# Fitting an antibody to a polar surface on a choice-of-anchor D domain

A surface of threonines, glycines and charged side chains offers an antibody little hydrophobic area to bury. Its polar groups are already well served by water, so a binder must replace that water with accurately placed partners. This is the problem posed by our site, mostly strands and loops, on a choice-of-anchor D domain-containing protein from Caldicellulosiruptor morganii.

Target sequence, possibly a single domain of the protein: MKSFRHNQHKQKNVNFGTVSIGNTYKKTITISNSGSANLKISAATIGGTDTDEFSFEANKVINKILKPKEKISFNVILKPKTRGTKSAYITITSNDINKKSKITLSAKVK

Starting antibody Fv: VH: DVKLVESGGGLVKLGGSLKLSCAASGFIYVYNYMSWVRQTPEKRLELVAVINIALDEIYYPDTVKGRFTISRDNAQNTLYLQMSSLKSEDTALYYCARIPPGGGQKGNYWGQGTTLTVSS VL: DVVMTQTPLSLPVSLGDQASISCRSSQSLLHSGGNTYVHWYLQKPGQSPKLLIYKVSLRASGVPDRFSGSGSGTDFTLKISRVEAEDLGVYFCSQALYYPQTFGGGTKLEIK

Co-folded model of the target and the binder:
């Protein structure tokens, strides 16, 4: 049996652009199953050097099972704390053929 | 609340082996860096192992590389440190910790430590 | 490895005094993105280290504003504007830009 499960985060890079301290910014990520079997998401984590300034709705992602054609969405939140270029990444672990998918998060805080 | 509890410390002869455990509870699944940090009798803090379980990446400083192995049991939410070829300089209080690579506030948690004493 | 050198090793004070602790790195800790990953921990007697200041100058949750951090490049300072009994213990600086993350040798803040 050949099974194609696609973590279809077409936004492999989520760039908040130029932002300011004192505000909160949000972007939505959609994961879809374009494959023929169930997509099981076993983990979703945030890493990188600026993880204290980013967060995401992990409870909407972890342990979710998507049937073929199903989609889920979750928010990534940036609350800038210091000036400079910010980077982090969300790693999605699933039963997809690419078992670990990385979504890069970036911003420039002035 | 995140809580980290280390166990498995004790007295071991030179060249011996010991496995430390760290039970995690109240775990926030969004942070996946786990570390072992030791505090020597002189009170110096030294990183001895880091695992990023999301990327299957592990780091050891040269002082323990080849002798120490960090591992994790996700089902039991437990972190391990297997130590072998123990030397007197390995005598220390060993902390289990969650320390992000940038060292920021989120995910920075330390246990109470477990003591390893290496005797000659 | 990046060496973090703390001074003084022991800092006797009277309650209410101002205290200042210095930390110097063996190489510049400026990151090209403008961030500096230098942190301060306080280890109270019988406890594990707890994060006090991160990214040079940001106070961790619950840390009073009498604590302040400053510095850039290789030279970093933690100041306590008015020492209270709960501030006593050992202070550690650390850098988290280069692996392995490294710590200063500690500064014991104690009553004269």
């Amino acid at each position: 049996m050949k099974s194609f499960r696609h973590n279809q985060h077409k936004q492999k890079n989520v760039n908040f652009g130029t932002v300011s301290i004192g505000n909160t910014y949000k972007k939505t990520i959609t994961i879809s199953n374009s494959g023929s079997a169930n997509l099981k998401i076993s983990a979703a984590t945030i890493g990188g050097t600026d993880t204290d300034e980013f967060s995401f709705e992990a409870n909407k992602v972890i342990n979710k099972i998507l049937k073929p054609k199903e989609k889920i969405s979750f928010n990534v939140i940036l609350k800038p704390k210091t000036r400079g270029t910010k980077s982090a990444y969300i790693t999605i672990t699933s039963n997809d053929i690419n078992k670990k998918s990385k979504i890069t998060l970036s911003a420039k805080v002035k | 609340d995140v809580k980290l509890v280390e166990s498995g410390g004790g007295l071991v002869k030179l060249g011996g082996s010991l496995k430390l455990s760290c039970a995690a509870s109240g775990f926030i699944y969004v942070y996946n860096y786990m570390s072992w940090v030791r505090q020597t009798p002189e009170k110096r803090l030294e990183l001895v192992a880091v695992i990023n379980i999301a990327l299957d990446e592990i780091y050891y400083p040269d002082t323990v590389k080849g002798r120490f192995t960090i591992s994790r049991d996700n089902a039991q939410n437990t972190l391990y440190l297997q130590m072998s070829s123990l030397k007197s300089e390995d005598t220390a209080l060993y902390y289990c910790a969650r320390i992000p690579p940038g060292g920021g506030q989120k995910g920075n948690y330390w246990g109470q430590g477990t003591t390893l004493t290496v005797s000659s | 490895d990046v060496v973090m050198t703390q001074t003084p090793l022991s800092l006797p004070v009277s309650l209410g005094d101002q205290a200042s602790i210095s930390c110097r790195s063996s190489q510049s800790l400026l990151h090209s993105g403008g961030n500096t990953y230098v942190h301060w921990y306080l280890q109270k007697p019988g406890q594990s280290p707890k994060l006090l200041i991160y990214k040079v100058s940001l106070r961790a949750s619950g840390v009073p504003d009498r604590f302040s951090g400053s510095g850039s490049g290789t030279d970093f300072t933690l100041k306590i504007s008015r020492v209270e009994a709960e501030d006593l213990g050992v202070y550690f600086c650390s850098q988290a830009l280069y692996y392995p993350q490294t710590f200063g040798g500690g500064t014991k803040l104690e009553i004269k």

All structures and binding outcomes here are computational predictions, and none has been measured. HC and LC mark the antibody's heavy and light chains, each numbered sequentially, and residues without a prefix belong to the target. Each mutant is compared with the parent, the best design so far.

## 1. Across the heavy-chain loops

HC V30F + HC N52S + HC G104L is predicted to destabilize the complex. In the parent, HC V30 in CDR-H1 hydrogen-bonds backbone to backbone with I46, HC N52 in CDR-H2 bonds to Y89, and HC G104 in CDR-H3 grazes D52. The mutant cannot be placed reliably on the target, so its contacts are unknown. Serine may be too short to reach Y89, and the larger side chains may crowd their neighbours.

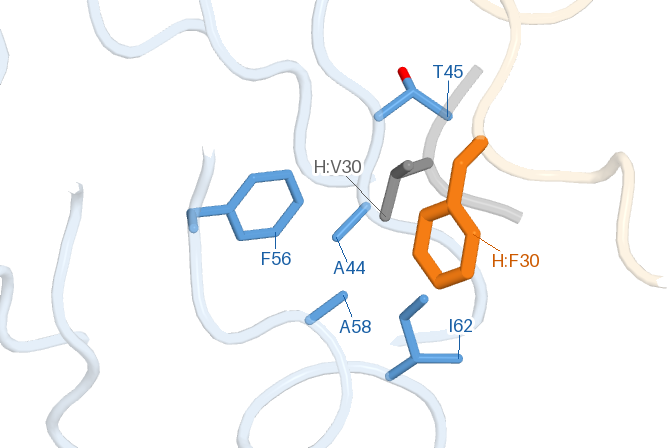
HC V30F is shown near A44, T45, F56, A58 and I62, with the old side chain gray, the new one orange and target residues blue. The close-ups each come from a single predicted structure, whose polar contacts are dashed; a bond that most other predictions lack is treated as absent in the text.

## 2. Moving positive charge

With HC Y29R + HC K106S + LC N35K, predicted affinity is lower. HC Y29 only brushes A44, T45 and I62, and HC K106 rests against D52. LC N35 in CDR-L1 hydrogen-bonds to T82, K86 and the T85 backbone. No dependable pose emerges, but lysine would lose the amide's ability to accept a hydrogen bond and put a like charge near K86.

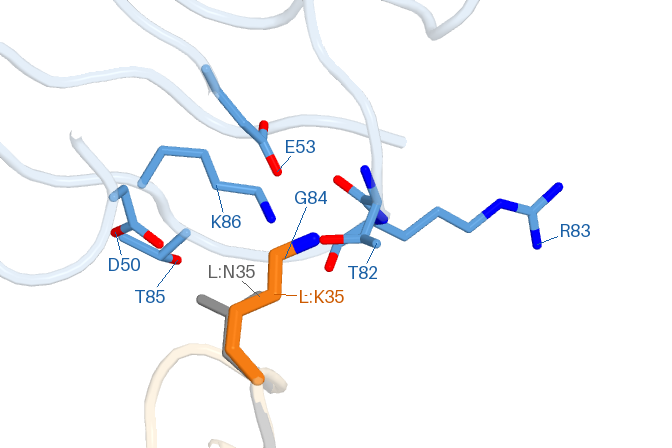
LC N35K is overlaid on the parent's pose near D50, T82, T85 and K86.

## 3. Exchanging tyrosines

HC Y31M + HC K106Y + LC Y37N + LC L58S also lowers predicted affinity. Besides changing the residue against D52, it replaces HC Y31, which packs against I46, and LC L58, which covers T82. LC Y37 lies against T49 while bonding to D50, a combination that asparagine is probably too short to reproduce. The mutant's placement is uncertain.

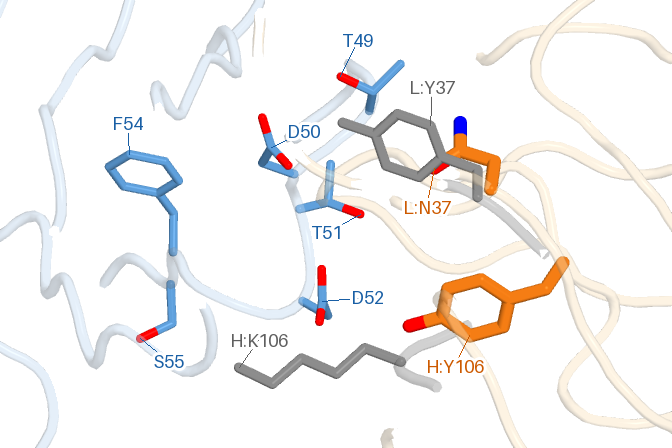
HC K106Y and LC Y37N are overlaid on the parent's pose near T49, D50, T51 and D52.

## 4. CDR-H1 and CDR-L1

The pair HC N32R + LC Y37I is predicted to destabilize the complex. HC N32 both touches and hydrogen-bonds to T45, where arginine may be too long to fit. Isoleucine has no hydroxyl to offer D50. Without a trustworthy model of the mutant, either substitution could be responsible.

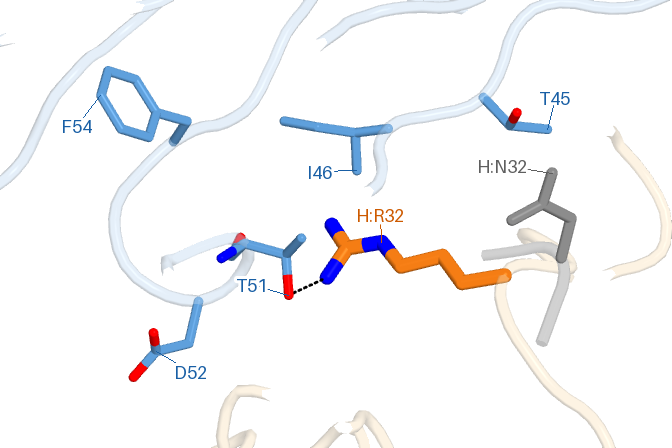
HC N32R is shown with T45, I46, T51, D52 and F54.

## 5. Glycines and an amide

Predicted affinity falls for HC G102F + LC G33K + LC N35S, and the binding geometry is unresolved. In the parent, HC G102 skims T49 and LC G33 makes a backbone hydrogen bond with T85. Glycine allows close approaches and backbone angles that other residues resist, so adding side chains may disturb these loops. Serine would also struggle to span the partners of LC N35.

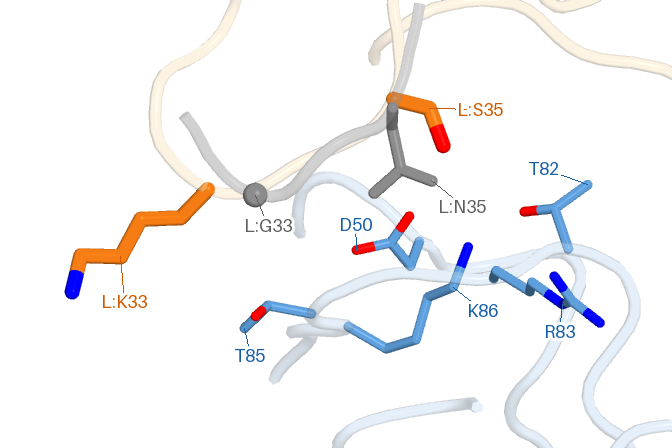
LC N35S and LC G33K are shown near T82, R83, T85 and K86.

## 6. Around Y89 and T82

HC N52R + HC L55V + LC N35G gives lower predicted affinity. HC N52 and HC L55 share Y89, one hydrogen-bonding and the other packing. Arginine may overshoot it and valine fall short, while glycine removes the light-chain amide altogether. No convincing pose is available to check these ideas.

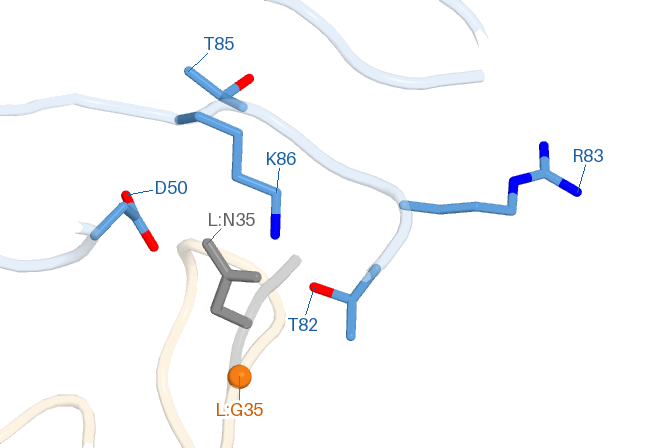
LC N35G is shown with D50, T82, R83, T85 and K86.

## 7. Facing the target's lysines

HC A54E + HC D56H + LC Y54D is predicted to destabilize the complex, with no clear bound arrangement. HC A54 fits against T91 and bonds through its backbone to K100, which also forms a salt bridge with HC D56. The framework residue LC Y54 bonds to K81. Acids near lysines look attractive, but glutamate may crowd T91, and mostly neutral histidine is a poor replacement in a salt bridge.

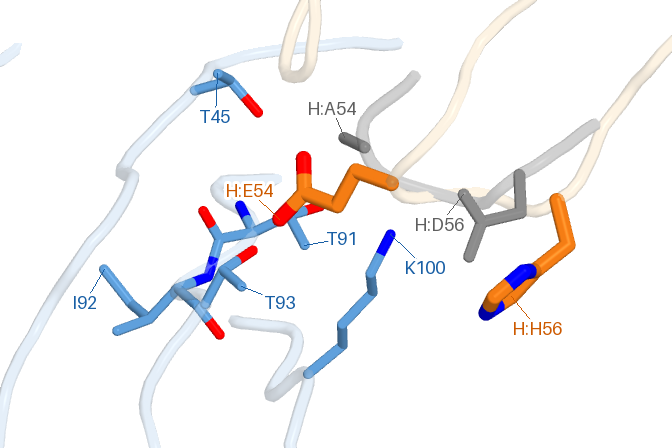
HC A54E and HC D56H are overlaid on the parent's pose near T45, T91, T93 and K100.

## 8. Loops of both chains

HC N32P + HC M34L + LC G34R + LC A96V is predicted to stabilize the complex and becomes the parent. HC P32 gives up the hydrogen bond to T45 but packs along T45, I46 and G47. Its compact ring plausibly suits this stretch and stiffens CDR-H1. The other substitutions make no persistent contact here, though they may contribute indirectly.

The predicted gain comes despite losing the HC D56 salt bridge, the HC K106 contact with D52 and the LC N35 bond to the T85 backbone.

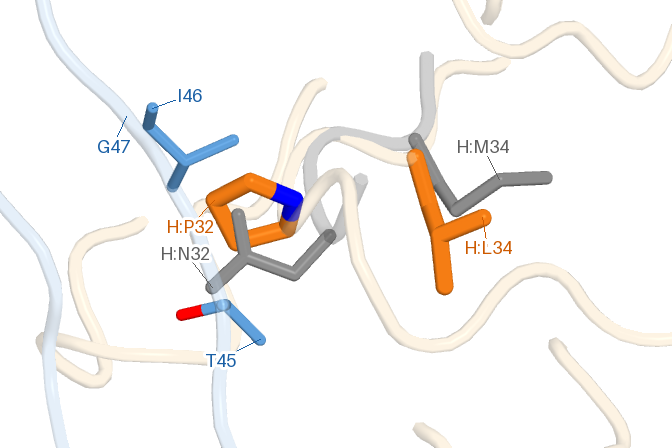
HC N32P and HC M34L are shown with T45, I46 and G47.

## 9. Position HC 32 and the light-chain contacts

For HC P32M + LC N35L + LC Y37F + LC L58D, predicted affinity is much lower, and no credible pose remains. Flexible methionine replaces the ring along T45 to G47. Leucine and phenylalanine roughly preserve shape but cannot make the side-chain hydrogen bonds to T82 and D50. Aspartate puts charge where LC L58 supplied nonpolar packing against T82.

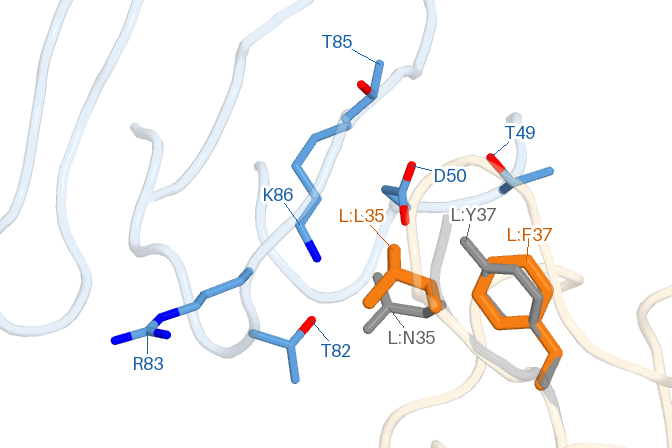
LC N35L and LC Y37F are overlaid on the parent's pose near T49, D50, T82 and K86.

## 10. Aliphatic and aromatic contacts

HC V30S + HC N52Y + HC L55H + LC Y37N is predicted to destabilize the complex severely. In this parent HC V30 also packs against F56, a contact serine would probably weaken. Two partners of Y89 become rings, and the tyrosine serving T49 and D50 is shortened. The model is too uncertain to separate these effects.

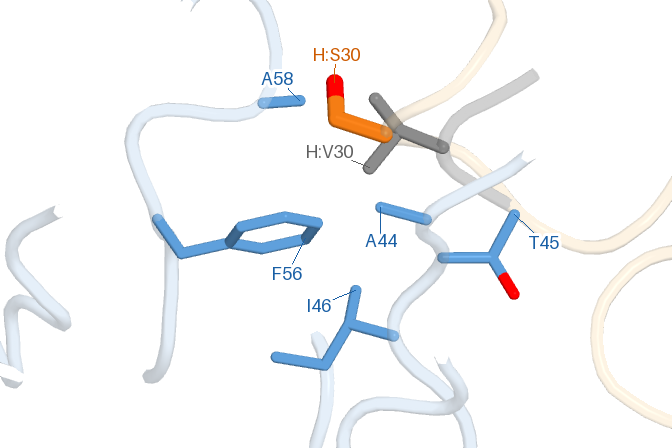
HC V30S is shown with A44, T45, I46, F56 and A58.

## 11. Two tyrosines and an isoleucine

Predicted affinity drops sharply with HC Y31R + HC I53L + LC Y37G, which has no well-defined pose. HC I53 only grazes K100 in the parent, and leucine is a conservative replacement. Likelier costs are exchanging the ring against I46 for a charged chain and deleting the side chain that meets T49 and D50.

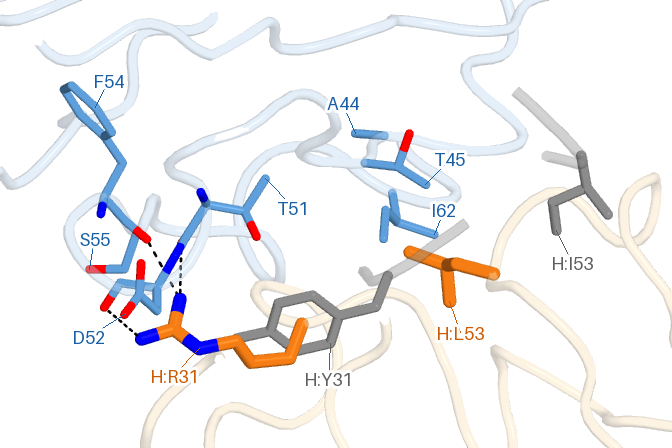
HC Y31R and HC I53L are shown near A44, T45, T51, D52 and F54.

## 12. CDR-H2 and CDR-L3

HC I58T + LC Y98E gives much higher predicted affinity, and both substitutions carry forward. Neither position contacts the target consistently, before or after. Elsewhere, LC G33 gains a backbone hydrogen bond to T85, and LC N35 bonds to the R83 backbone. CDR-L1 may be seated better, or the added acid may complement this lysine-rich target at a distance. Direct contacts do not explain the size of the change.

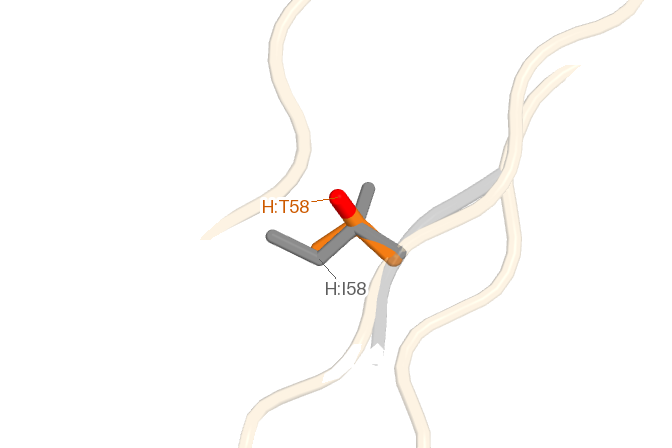
HC I58T is shown with no target residue near enough to draw.

## 13. Outside the contact surface

HC N108H + LC A60V + LC Q101E is predicted to stabilize the complex, making this mutant the new parent. These positions, in CDR-H3, CDR-L2 and CDR-L3, lack steady target contacts in both designs. HC I53 regains a backbone bond to K100, suggesting a small adjustment of the fit that cannot be traced to one substitution.

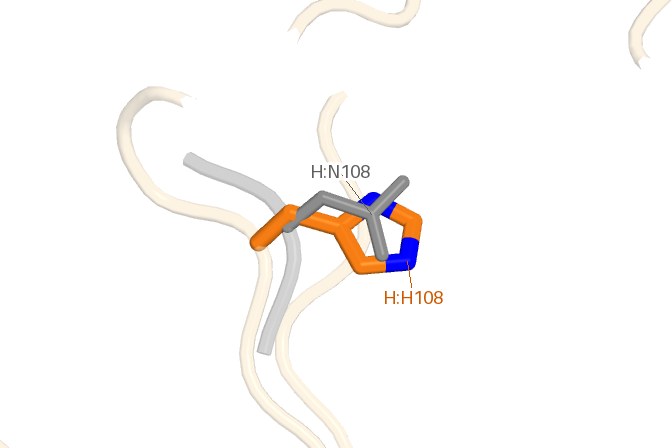
HC N108H appears without any target residue in drawing range.

## 14. At the rim

With HC Y29G + HC Q105E + LC Y99L, predicted affinity is higher, and all three are retained. Glycine gives up the tyrosine's glancing contact with A44 and T45, so that ring appears dispensable. HC E105 now just reaches K81, perhaps adding electrostatic attraction. LC position 99 makes no lasting contact with either side chain.

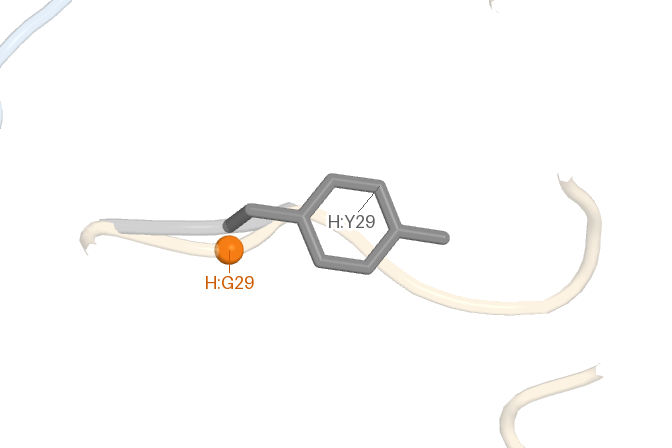
HC Y29G is shown with no target residue close enough to include.

## 15. Revisiting the heavy-chain loops

HC Y31F + HC P32A + HC D56I + HC G102R is predicted to destabilize the complex greatly. In the parent, HC Y31 packs against I46 and T51, HC P32 lines T45 to G47, and HC D56 again pairs with K100. The mutant removes a hydroxyl, the proline ring and the acid, while adding bulk near T49. Its pose is unreliable, leaving the main cause open.

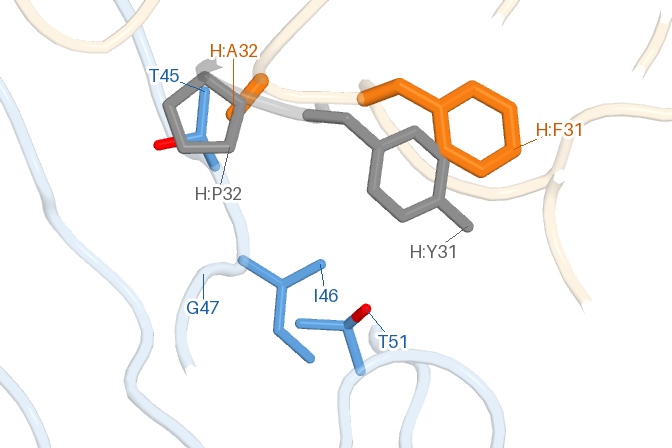
HC P32A and HC Y31F are shown with T45, I46, G47 and T51.

## The resulting antibody

Mutant 14 is the best overall, with a confidently modelled interface and much higher predicted affinity than the start. It carries HC Y29G + N32P + M34L + I58T + Q105E + N108H and LC G34R + A60V + A96V + Y98E + Y99L + Q101E.

Final sequence: VH: DVKLVESGGGLVKLGGSLKLSCAASGFIGVYPYLSWVRQTPEKRLELVAVINIALDETYYPDTVKGRFTISRDNAQNTLYLQMSSLKSEDTALYYCARIPPGGGEKGHYWGQGTTLTVSS VL: DVVMTQTPLSLPVSLGDQASISCRSSQSLLHSGRNTYVHWYLQKPGQSPKLLIYKVSLRVSGVPDRFSGSGSGTDFTLKISRVEAEDLGVYFCSQVLELPETFGGGTKLEIK

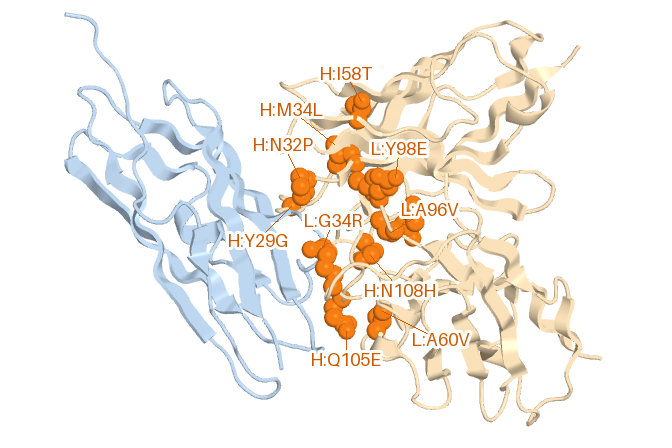
The final complex has the target in pale blue, the antibody in pale orange and side chains that differ from the start as orange spheres.

## What this target wants

Along T45 to G47, the predictions favor close packing. HC V30 supplies a backbone bond to I46 and a small branched side chain against F56, followed by the rings of HC Y31 and HC P32. HC Y33 packs against G47 and bonds to Y89 and the G48 backbone. In CDR-H2, the favored pattern is an amide at HC N52 and an aliphatic HC L55 for Y89, a small HC A54 against T91, and an acidic HC D56 for K100.

On the light chain, the models favor well-placed hydrogen bonds. LC G33 meets the T85 backbone, LC N35 meets T82, K86 and the R83 backbone, and LC Y37 serves T49 and D50. LC R34, initially without a steady contact, ends up bonding to T49 and S87. LC Y54 bonds to K81, LC K55 forms salt bridges with D52 and E53, and LC L58 covers T82.

The predictions argue against replacing several established contacts at once, particularly with LC N35 or LC Y37 among them, and against adding bulk at HC G102 or HC G104. They favor compact packing at HC position 32 and changes around the interface, where the later predicted gains each include a new glutamate. Because every mutant combines substitutions, these preferences remain inferences about any single residue.